# Fitting a minibinder to an arginine-rich lipoprotein surface

Arginine poses an awkward problem for a binder: it ends in a positive charge, but its long stem also offers a surface to lean on. This site mixes several arginines with tyrosines, hydrophobic side chains and loop backbone, so charge, shape and hydrogen bonding must all be accommodated together.

The target was an ABC-type transport auxiliary lipoprotein component domain-containing protein from Steroidobacter denitrificans, and the binder had 65 residues. All structures here came from a model, and the effects on binding were predicted from them, not measured.

Target sequence: MPDAGEALSRAGRSAASGSWLRIGRRKPLAWLMIPAMLLSACSGSLLESDLPVNTIYVLAPAAPDPALRDESLSGAAGIDLSIARPHLAPGLDTDRIGVLTGRRLDYYRAVRWGAPAAEVLQSLLIDSLRDQQLFNSVSSERARIGGAYLLDIDVRDFQAEYTGETAAPTAQIYFTARLIRVADRKLVRTFSIHARRQAARNRMGAVVGAFESAGQQAALSLARQVSASIASDLQRSGGEPDF

Starting binder: MRVVAITELNGRTEREEFDVASDDELDAAILEAIEGDADNLSIEPGPIARYESEDGELIITWERA

Co-folded model of the target and the binder:
């Protein structure tokens, strides 16, 4: 059958021929790698668009925070909040996981977010704020419900950073959020939200854990400030415009 | 693009060079070499990628040739 000849045509991709040293691993399970590697190579021979999919990481939203359940933060409970798709700094709005060394922006290999970073962050913020139960609803700007208030977000940082002082990077999240009252398009307040988490070690699983922790911290900070600002805005009854 | 993979296992070092036509092909080669153990991938300033198995016995570094 022609399939045996096609395996020979892949011999020209020399990468597979060097795997013999991997066979010499001491653990008995190392011997099982050879069949798996060959099978993976065969499955990779379909259409060029069928290359193995990168490992996809997701970020869990913030759990409900008891400190945010303070009665003073309940003043927005009847309000529908919309969060617009964030605008990210150049190079950051990709499904690649960004890493900054000095002024050089790179991306981790073989791993991705499940969507462009703007959508990853938007979903994390929406789900986190919704789970705090400080509002009637929290949704994207594309929802047909339409919020009484809108968050318009500009993101400066959404990357891992290596400083050279430690082997493990720090996840850095920094954005400015503008709270807008939709009825008259009035800017109610601007917030700067900054969250950092050093990864437990220089490994992708720990790096993603640092992004997740920093994202949860940023979301809780945002929830607190937005809820307080909406409550304050509502107390000025009738929504009269002012400076 | 021509890439070098440097594999360290039990004090032995192997160098393997190969060509990739795209970033997607490079990523696929990395994932195959580590059997999908992406949690233990990293980057150091300079190299394309680095892998160190959980027990530290296998280390692979990918570099531009």
């Amino acid at each position: 059958m022609p399939d045996a000849g096609e395996a020979l045509s892949r011999a020209g991709r020399s990468a597979a021929s060097g795997s013999w040293l991997r066979i010499g691993r001491r653990k008995p399970l190392a011997w099982l790698m050879i069949p798996a590697m060959l099978l993976s190579a065969c499955s990779g021979s379909l259409l060029e668009s069928d290359l193995p999919v990168n490992t996809i990481y997701v970020l869990a939203p913030a759990a409900p925070d008891p400190a945010l359940r303070d009665e003073s933060l309940s003043g927005a409970a009847g309000i529908d909040l919309s969060i617009a798709r964030p605008h990210l700094a150049p190079g950051l709005d990709t499904d690649r996981i960004g890493v900054l060394t000095g002024r050089r922006l790179d991306y981790y290999r073989a791993v991705r977010w499940g969507a462009p970073a703007a959508e990853v962050l938007q979903s994390l913020l929406i789900d986190s704020l919704r789970d705090q139960q400080l509002f009637n609803s929290v949704s994207s700007e594309r929802a047909r419900i339409g919020g009484a208030y809108l968050l318009d977000i500009d993101v400066r940082d959404f990357q891992a950073e290596y400083t050279g002082e430690t082997a493990a990077p720090t996840a850095q999240i920094y954005f400015t959020a503008r709270l807008i009252r939709v009825a008259d398009r009035k800017l109610v307040r601007t917030f700067s939200i900054h969250a950092r988490r050093q990864a437990a070690r220089n490994r992708m699983g720990a790096v993603v854990g640092a992004f997740e922790s920093a994202g949860q911290q940023a979301a809780l900070s945002l929830a607190r400030q937005v809820s307080a600002s909406i409550a304050s805005d509502l107390q000025r009854s009738g929504g009269e415009p002012d400076f | 693009m021509r890439v070098v993979a440097i594999t360290e296992l039990n004090g032995r070092t192997e160098r393997e060079e190969f060509d990739v036509a795209s970033d997607d092909e490079l990523d696929a080669a990395i994932l195959e070499a580590i059997e999908g153990d992406a949690d233990n991938l990293s980057i150091e300033p300079g190299p394309i990628a680095r892998y160190e198995s959980e027990d530290g016995e296998l280390i692979i570094t990918w570099e531009r040739a």

Each trial changed the incumbent, the best design so far. Changed positions always belong to the binder.

## Trial 1

The changes were L to G at position 31 and N to R at position 40. L31 had rested against target N54 and A110, while N40 hydrogen-bonded to target R203.

The modelled interface deteriorated. G31 only grazed A110, and R40 put a positive charge beside R203. Lost packing and repulsion could both have contributed.

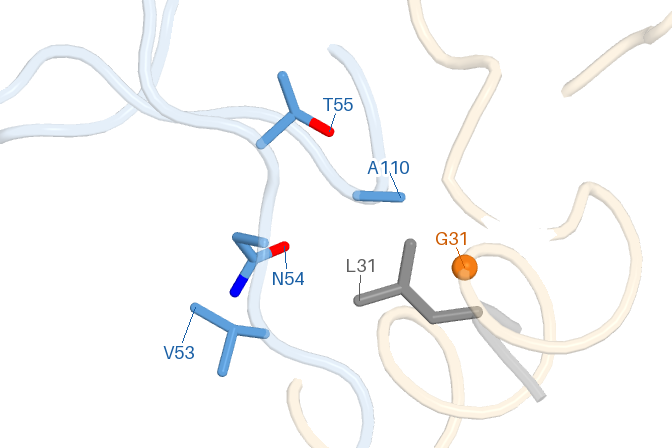
L to G at position 31 near target N54 and A110, with the old side chain gray, the new residue orange and the target blue. Throughout, dashed lines are the polar contacts of just the one model drawn; a bond that most other predictions lack is treated as absent in the text.

## Trial 2

Next came D to E at position 39 and E to R at position 44. D39 had hydrogen-bonded to target Y57 and the backbone of M204 and G205; E44 had no steady contact.

The model rated this design more likely to bind, making it the incumbent. E39 retained hydrogen bonds to all three partners and leaned on Y57. R44 lay against target Y162 and hydrogen-bonded to the G164 backbone. Either longer side chain may have helped by reaching more surface.

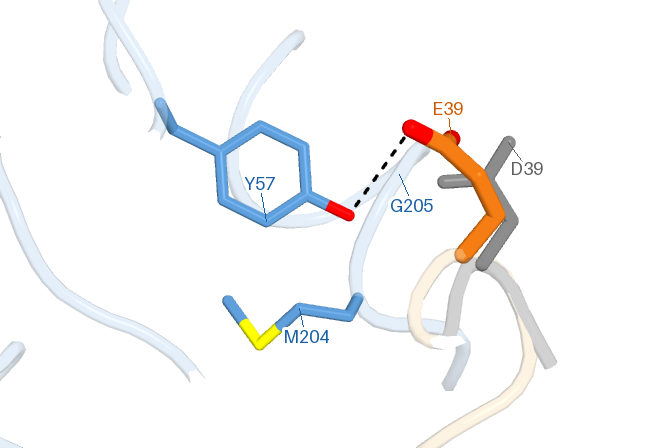
D to E at position 39, with target Y57, M204 and G205.

## Trial 3

This trial combined D to W at position 23 with R to Q at position 44. D23 had formed a salt bridge with target R109, and R44 had touched target Y162 and G164.

Predicted binding became less likely. W23 still touched R109 but could not pair with its charge, and Q44 held no steady contact. Either loss could explain the decline.

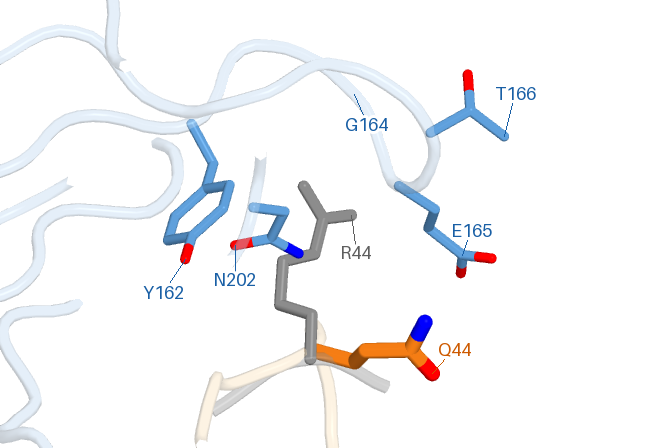
R to Q at position 44, near target Y162 and G164.

## Trial 4

The changes were E to Q at position 32, which had no steady contact, and E to F at position 54, which had a salt bridge to target R201.

The design was far less likely to bind, by the model, which could not place it reliably. Removing two negative charges, one paired with an arginine, was a plausible cause.

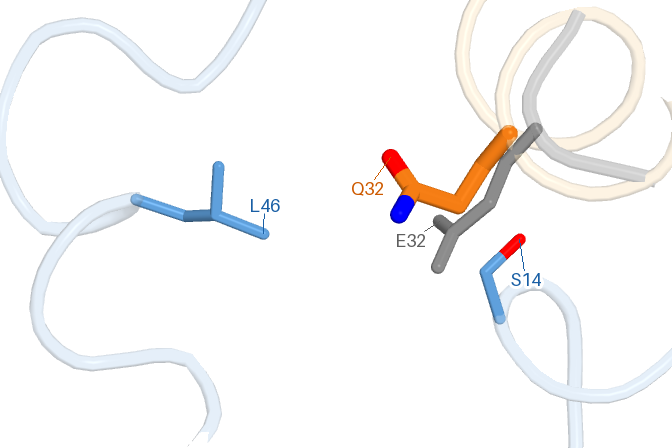
E to Q at position 32, overlaid on the earlier pose near target S14 and L46.

## Trial 5

Here A to S at position 29 accompanied L to F at position 41. A29 had brushed target A15, and L41 had shared a backbone hydrogen bond with target M204.

The modelled interface deteriorated sharply. S29 made no lasting contact, while F41 kept the backbone bond and pressed against target R109 and M204. The bulkier ring may have disturbed the fit despite adding contacts.

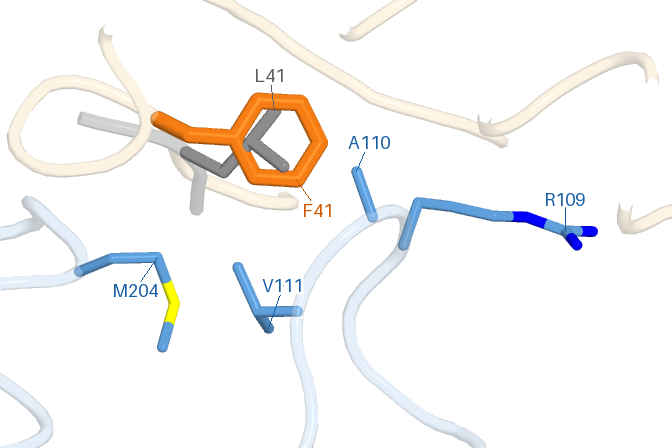
L to F at position 41, with target R109, A110, V111 and M204.

## Trial 6

The changes were G to D at position 36 and P to T at position 47, two loop sites without steady target contacts.

The modelled interface improved, and both changes joined the incumbent. Neither new residue engaged the target, but the binder settled differently: its S42 and the backbone of I43 gained hydrogen bonds to target N202, while I43 left target V99. Replacing glycine and proline alters backbone preferences, so the benefit was probably indirect.

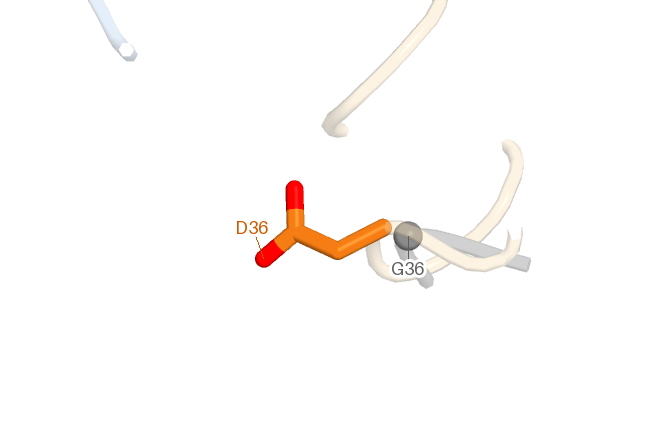
G to D at position 36, with no target residue close enough to draw.

## Trial 7

This trial paired E to W at position 35 with L to N at position 41. E35 had no steady partner; L41 had its backbone bond to target M204.

Binding became much less likely, by the model. W35 found no partner, N41 lost the backbone bond and only skimmed target R203, and binder E39 lost its hydrogen bond to target Y57. Together with trial 5, this suggested that leucine's size and hydrophobicity help seat the loop.

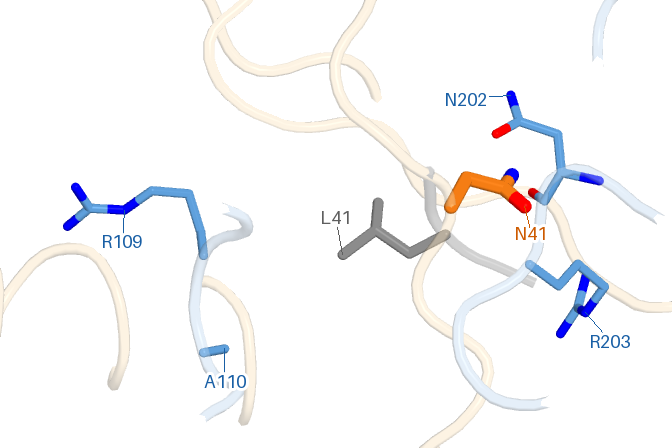
L to N at position 41, near target R109, A110, N202 and R203.

## Trial 8

The changes were L to K at position 9 and E to Q at position 39. L9 had grazed target R26, while E39 engaged target Y57, M204 and G205.

The predicted chance of binding was essentially unchanged, and the incumbent stayed. K9 had no steady contact. Q39 let go of Y57 but kept both backbone bonds, suggesting that its side-chain contact was dispensable here.

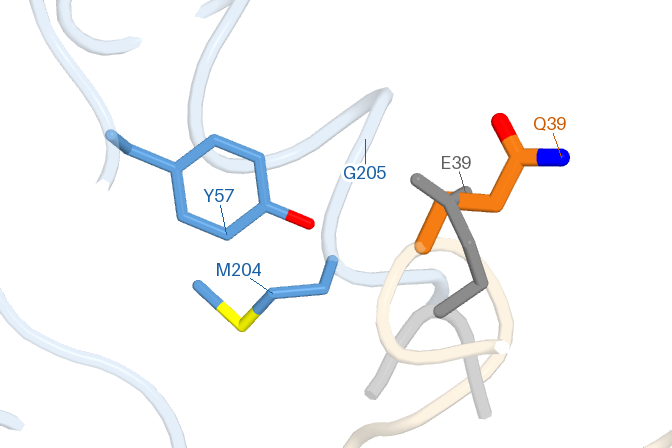
E to Q at position 39, with target Y57, M204 and G205.

## Trial 9

Next were N to E at position 40 and E to T at position 57. N40 had hydrogen-bonded to target R203; E57 had no regular contact.

The model judged this design less likely to bind. T57 stayed unengaged. E40 formed salt bridges with target R201 and R203, but binder E54 lost its own to R201, and binder S42 and E52 each lost a hydrogen bond. The new acid may have competed with existing partners.

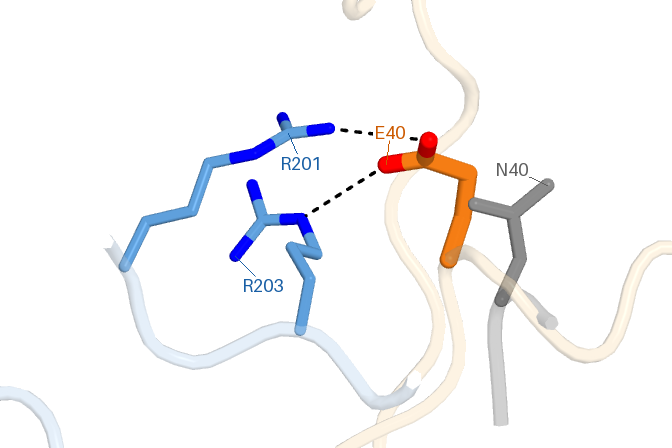
N to E at position 40, with target R201 and R203.

## Trial 10

This trial combined D to S at position 27 with N to R at position 40. D27 had a salt bridge to target R109 and a hydrogen bond to the A110 backbone; N40 touched target R203.

Predicted binding became far less likely, and no dependable arrangement emerged. Removing an acid while adding a base probably suited these arginines poorly.

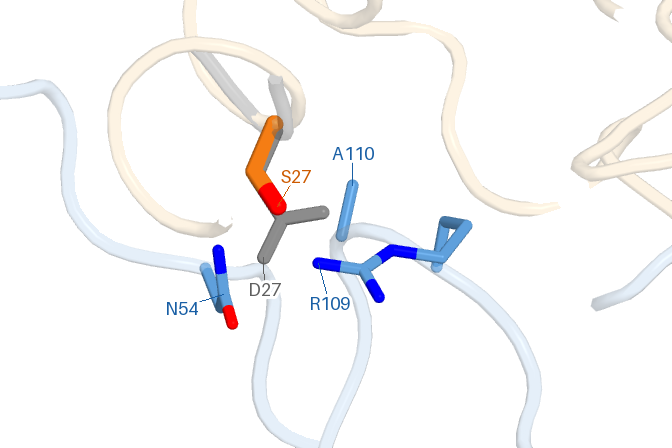
D to S at position 27, overlaid on the earlier pose near target N54, R109 and A110.

## Trial 11

The changes were D to E at position 24, which had touched target L51, and E to P at position 57, which had no steady partner.

The modelled interface deteriorated greatly. The binder adopted a different pose, with neither new residue engaged. Proline may have strained its loop, but the contacts did not reveal the cause.

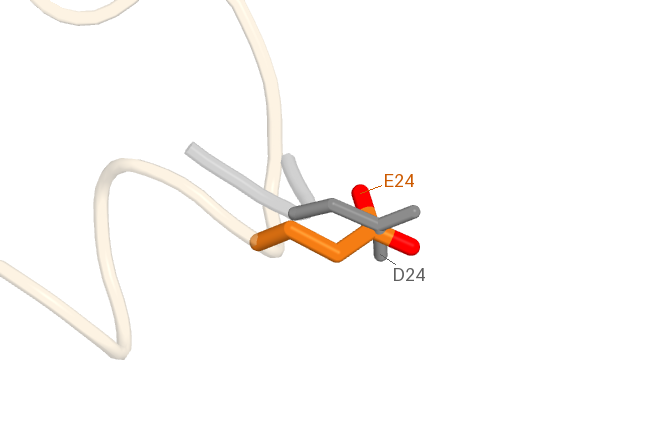
D to E at position 24, with the old binder overlaid on the new pose and no target residue close enough to draw.

## Trial 12

Here E to M at position 16 accompanied L to F at position 58. The old residues had lightly touched target R22 and R26, respectively.

The design was about as likely to bind, by the model, so the incumbent remained. Neither replacement held a contact, consistent with both positions being peripheral.

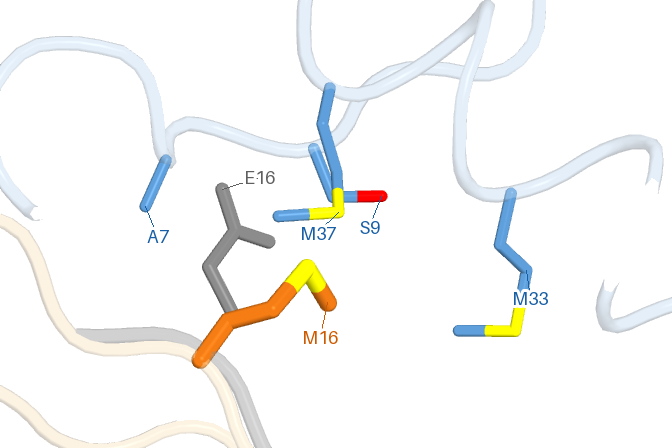
E to M at position 16, with the old binder overlaid on the new pose near target A7, S9, M33 and M37.

## Trial 13

The changes were N to M at position 10 and A to L at position 49. N10 had no steady contact, while A49 sat against target R109.

The predicted likelihood of binding fell steeply, leaving the binder's placement uncertain. Leucine may have been too large beside R109, though the change at position 10 could also have mattered.

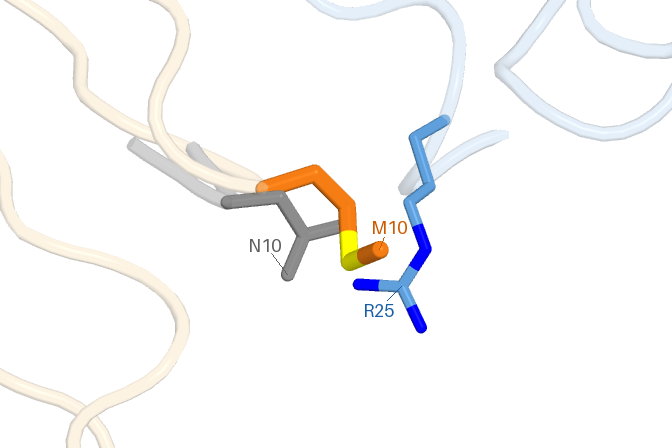
N to M at position 10, overlaid on the earlier pose near target R25.

## Trial 14

This trial paired A to E at position 33 with E to Y at position 52. A33 had no stable partner; E52 held target R203 through a salt bridge and a backbone hydrogen bond.

The modelled interface deteriorated. E33 made no steady contact, and Y52 merely lay against R203, probably a poor substitute for charge pairing.

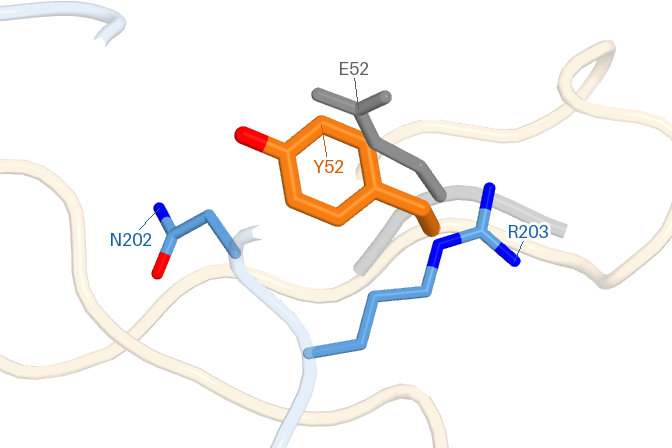
E to Y at position 52, with target N202 and R203.

## Trial 15

The changes were A to V at position 33, previously unengaged, and L to F at position 41, whose backbone had bonded to target M204.

By the model, binding was far less likely. V33 touched target A11, while F41 kept the backbone bond and met target R109 and A110. A second large decline with phenylalanine strengthened the suspicion that it fitted poorly.

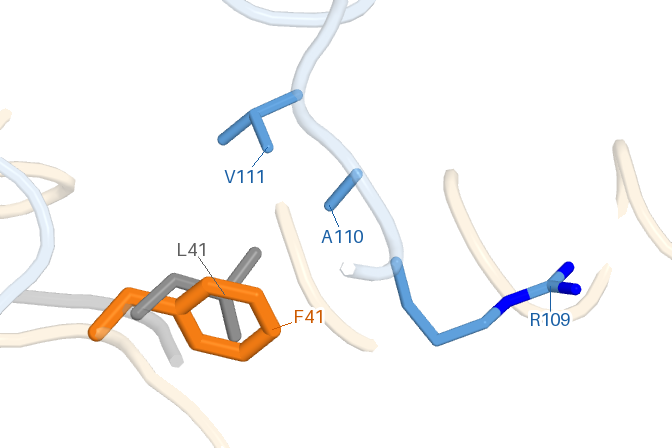
L to F at position 41, with target R109, A110 and V111.

## Trial 16

This trial combined A to E at position 38 with E to D at position 39. A38 had rested on target T55, and E39 had engaged target Y57, M204 and G205.

The modelled interface deteriorated. E38 hydrogen-bonded to T55 and reached target V111. D39 kept its hydrogen bonds but no longer leaned on Y57, and binder S42 lost its bond to target N202. Since Q39 had also left Y57 without a clear penalty, crowding at position 38 was a possible contributor.

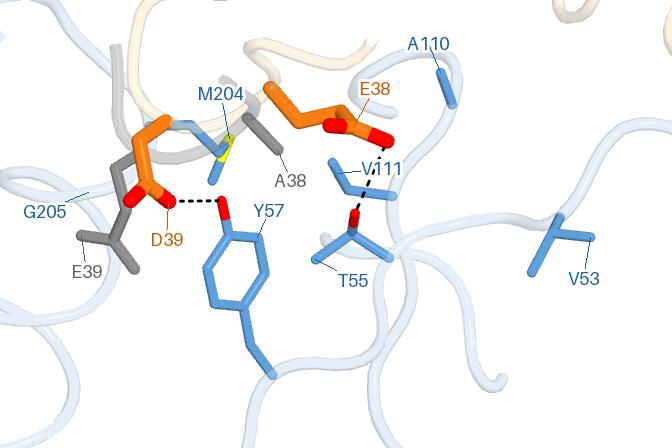
A to E at position 38 and E to D at position 39, near target T55, Y57, V111, M204 and G205.

## The best design

The design from trial 6 finished best, carrying E39 and R44 from trial 2 along with D36 and T47. By the model, it was far more likely to bind than the start, and its interface was predicted with confidence, although R44 no longer made a steady contact.

Final binder: MRVVAITELNGRTEREEFDVASDDELDAAILEAIEDDAENLSIRPGTIARYESEDGELIITWERA

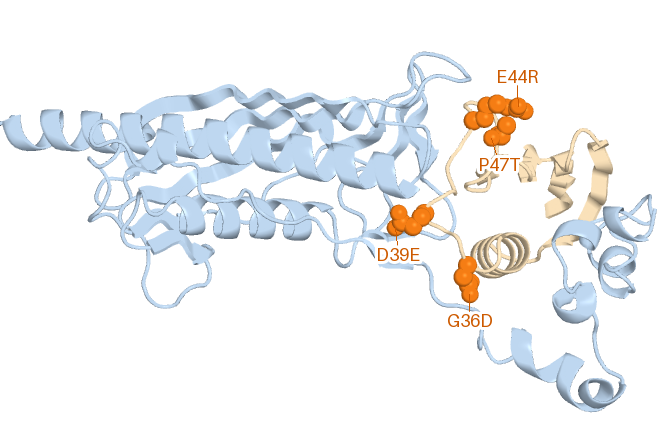
The final complex, with the target pale blue, the binder pale orange and side chains differing from the start as orange spheres.

## What this target wants

Because changes came in pairs, these preferences are inferences. The predictions favored acids at binder positions 23 and 27, facing target R109, and at 52 and 54, facing target R203 and R201. Binder I30, I48 and small A49 added packing around R109, while L31 covered target A110.

In the binder's central loop, the predictions favored small A38, glutamate or glutamine at 39, neutral N40 and leucine at 41. The backbone at 39 and 41 bonded to the target's M204 and G205 segment, S42 and I43 held target N202, and I43 and P45 supplied hydrophobic contact with target Y162.

The modelled results argued against removing the paired acids, placing either charge at 40, enlarging the alanines at 38 and 49, or swapping L41 for an aromatic or polar residue. Extra contacts often came with poorer predictions, so the safer course appears to be preserving the existing charge pairs and the loop's fit.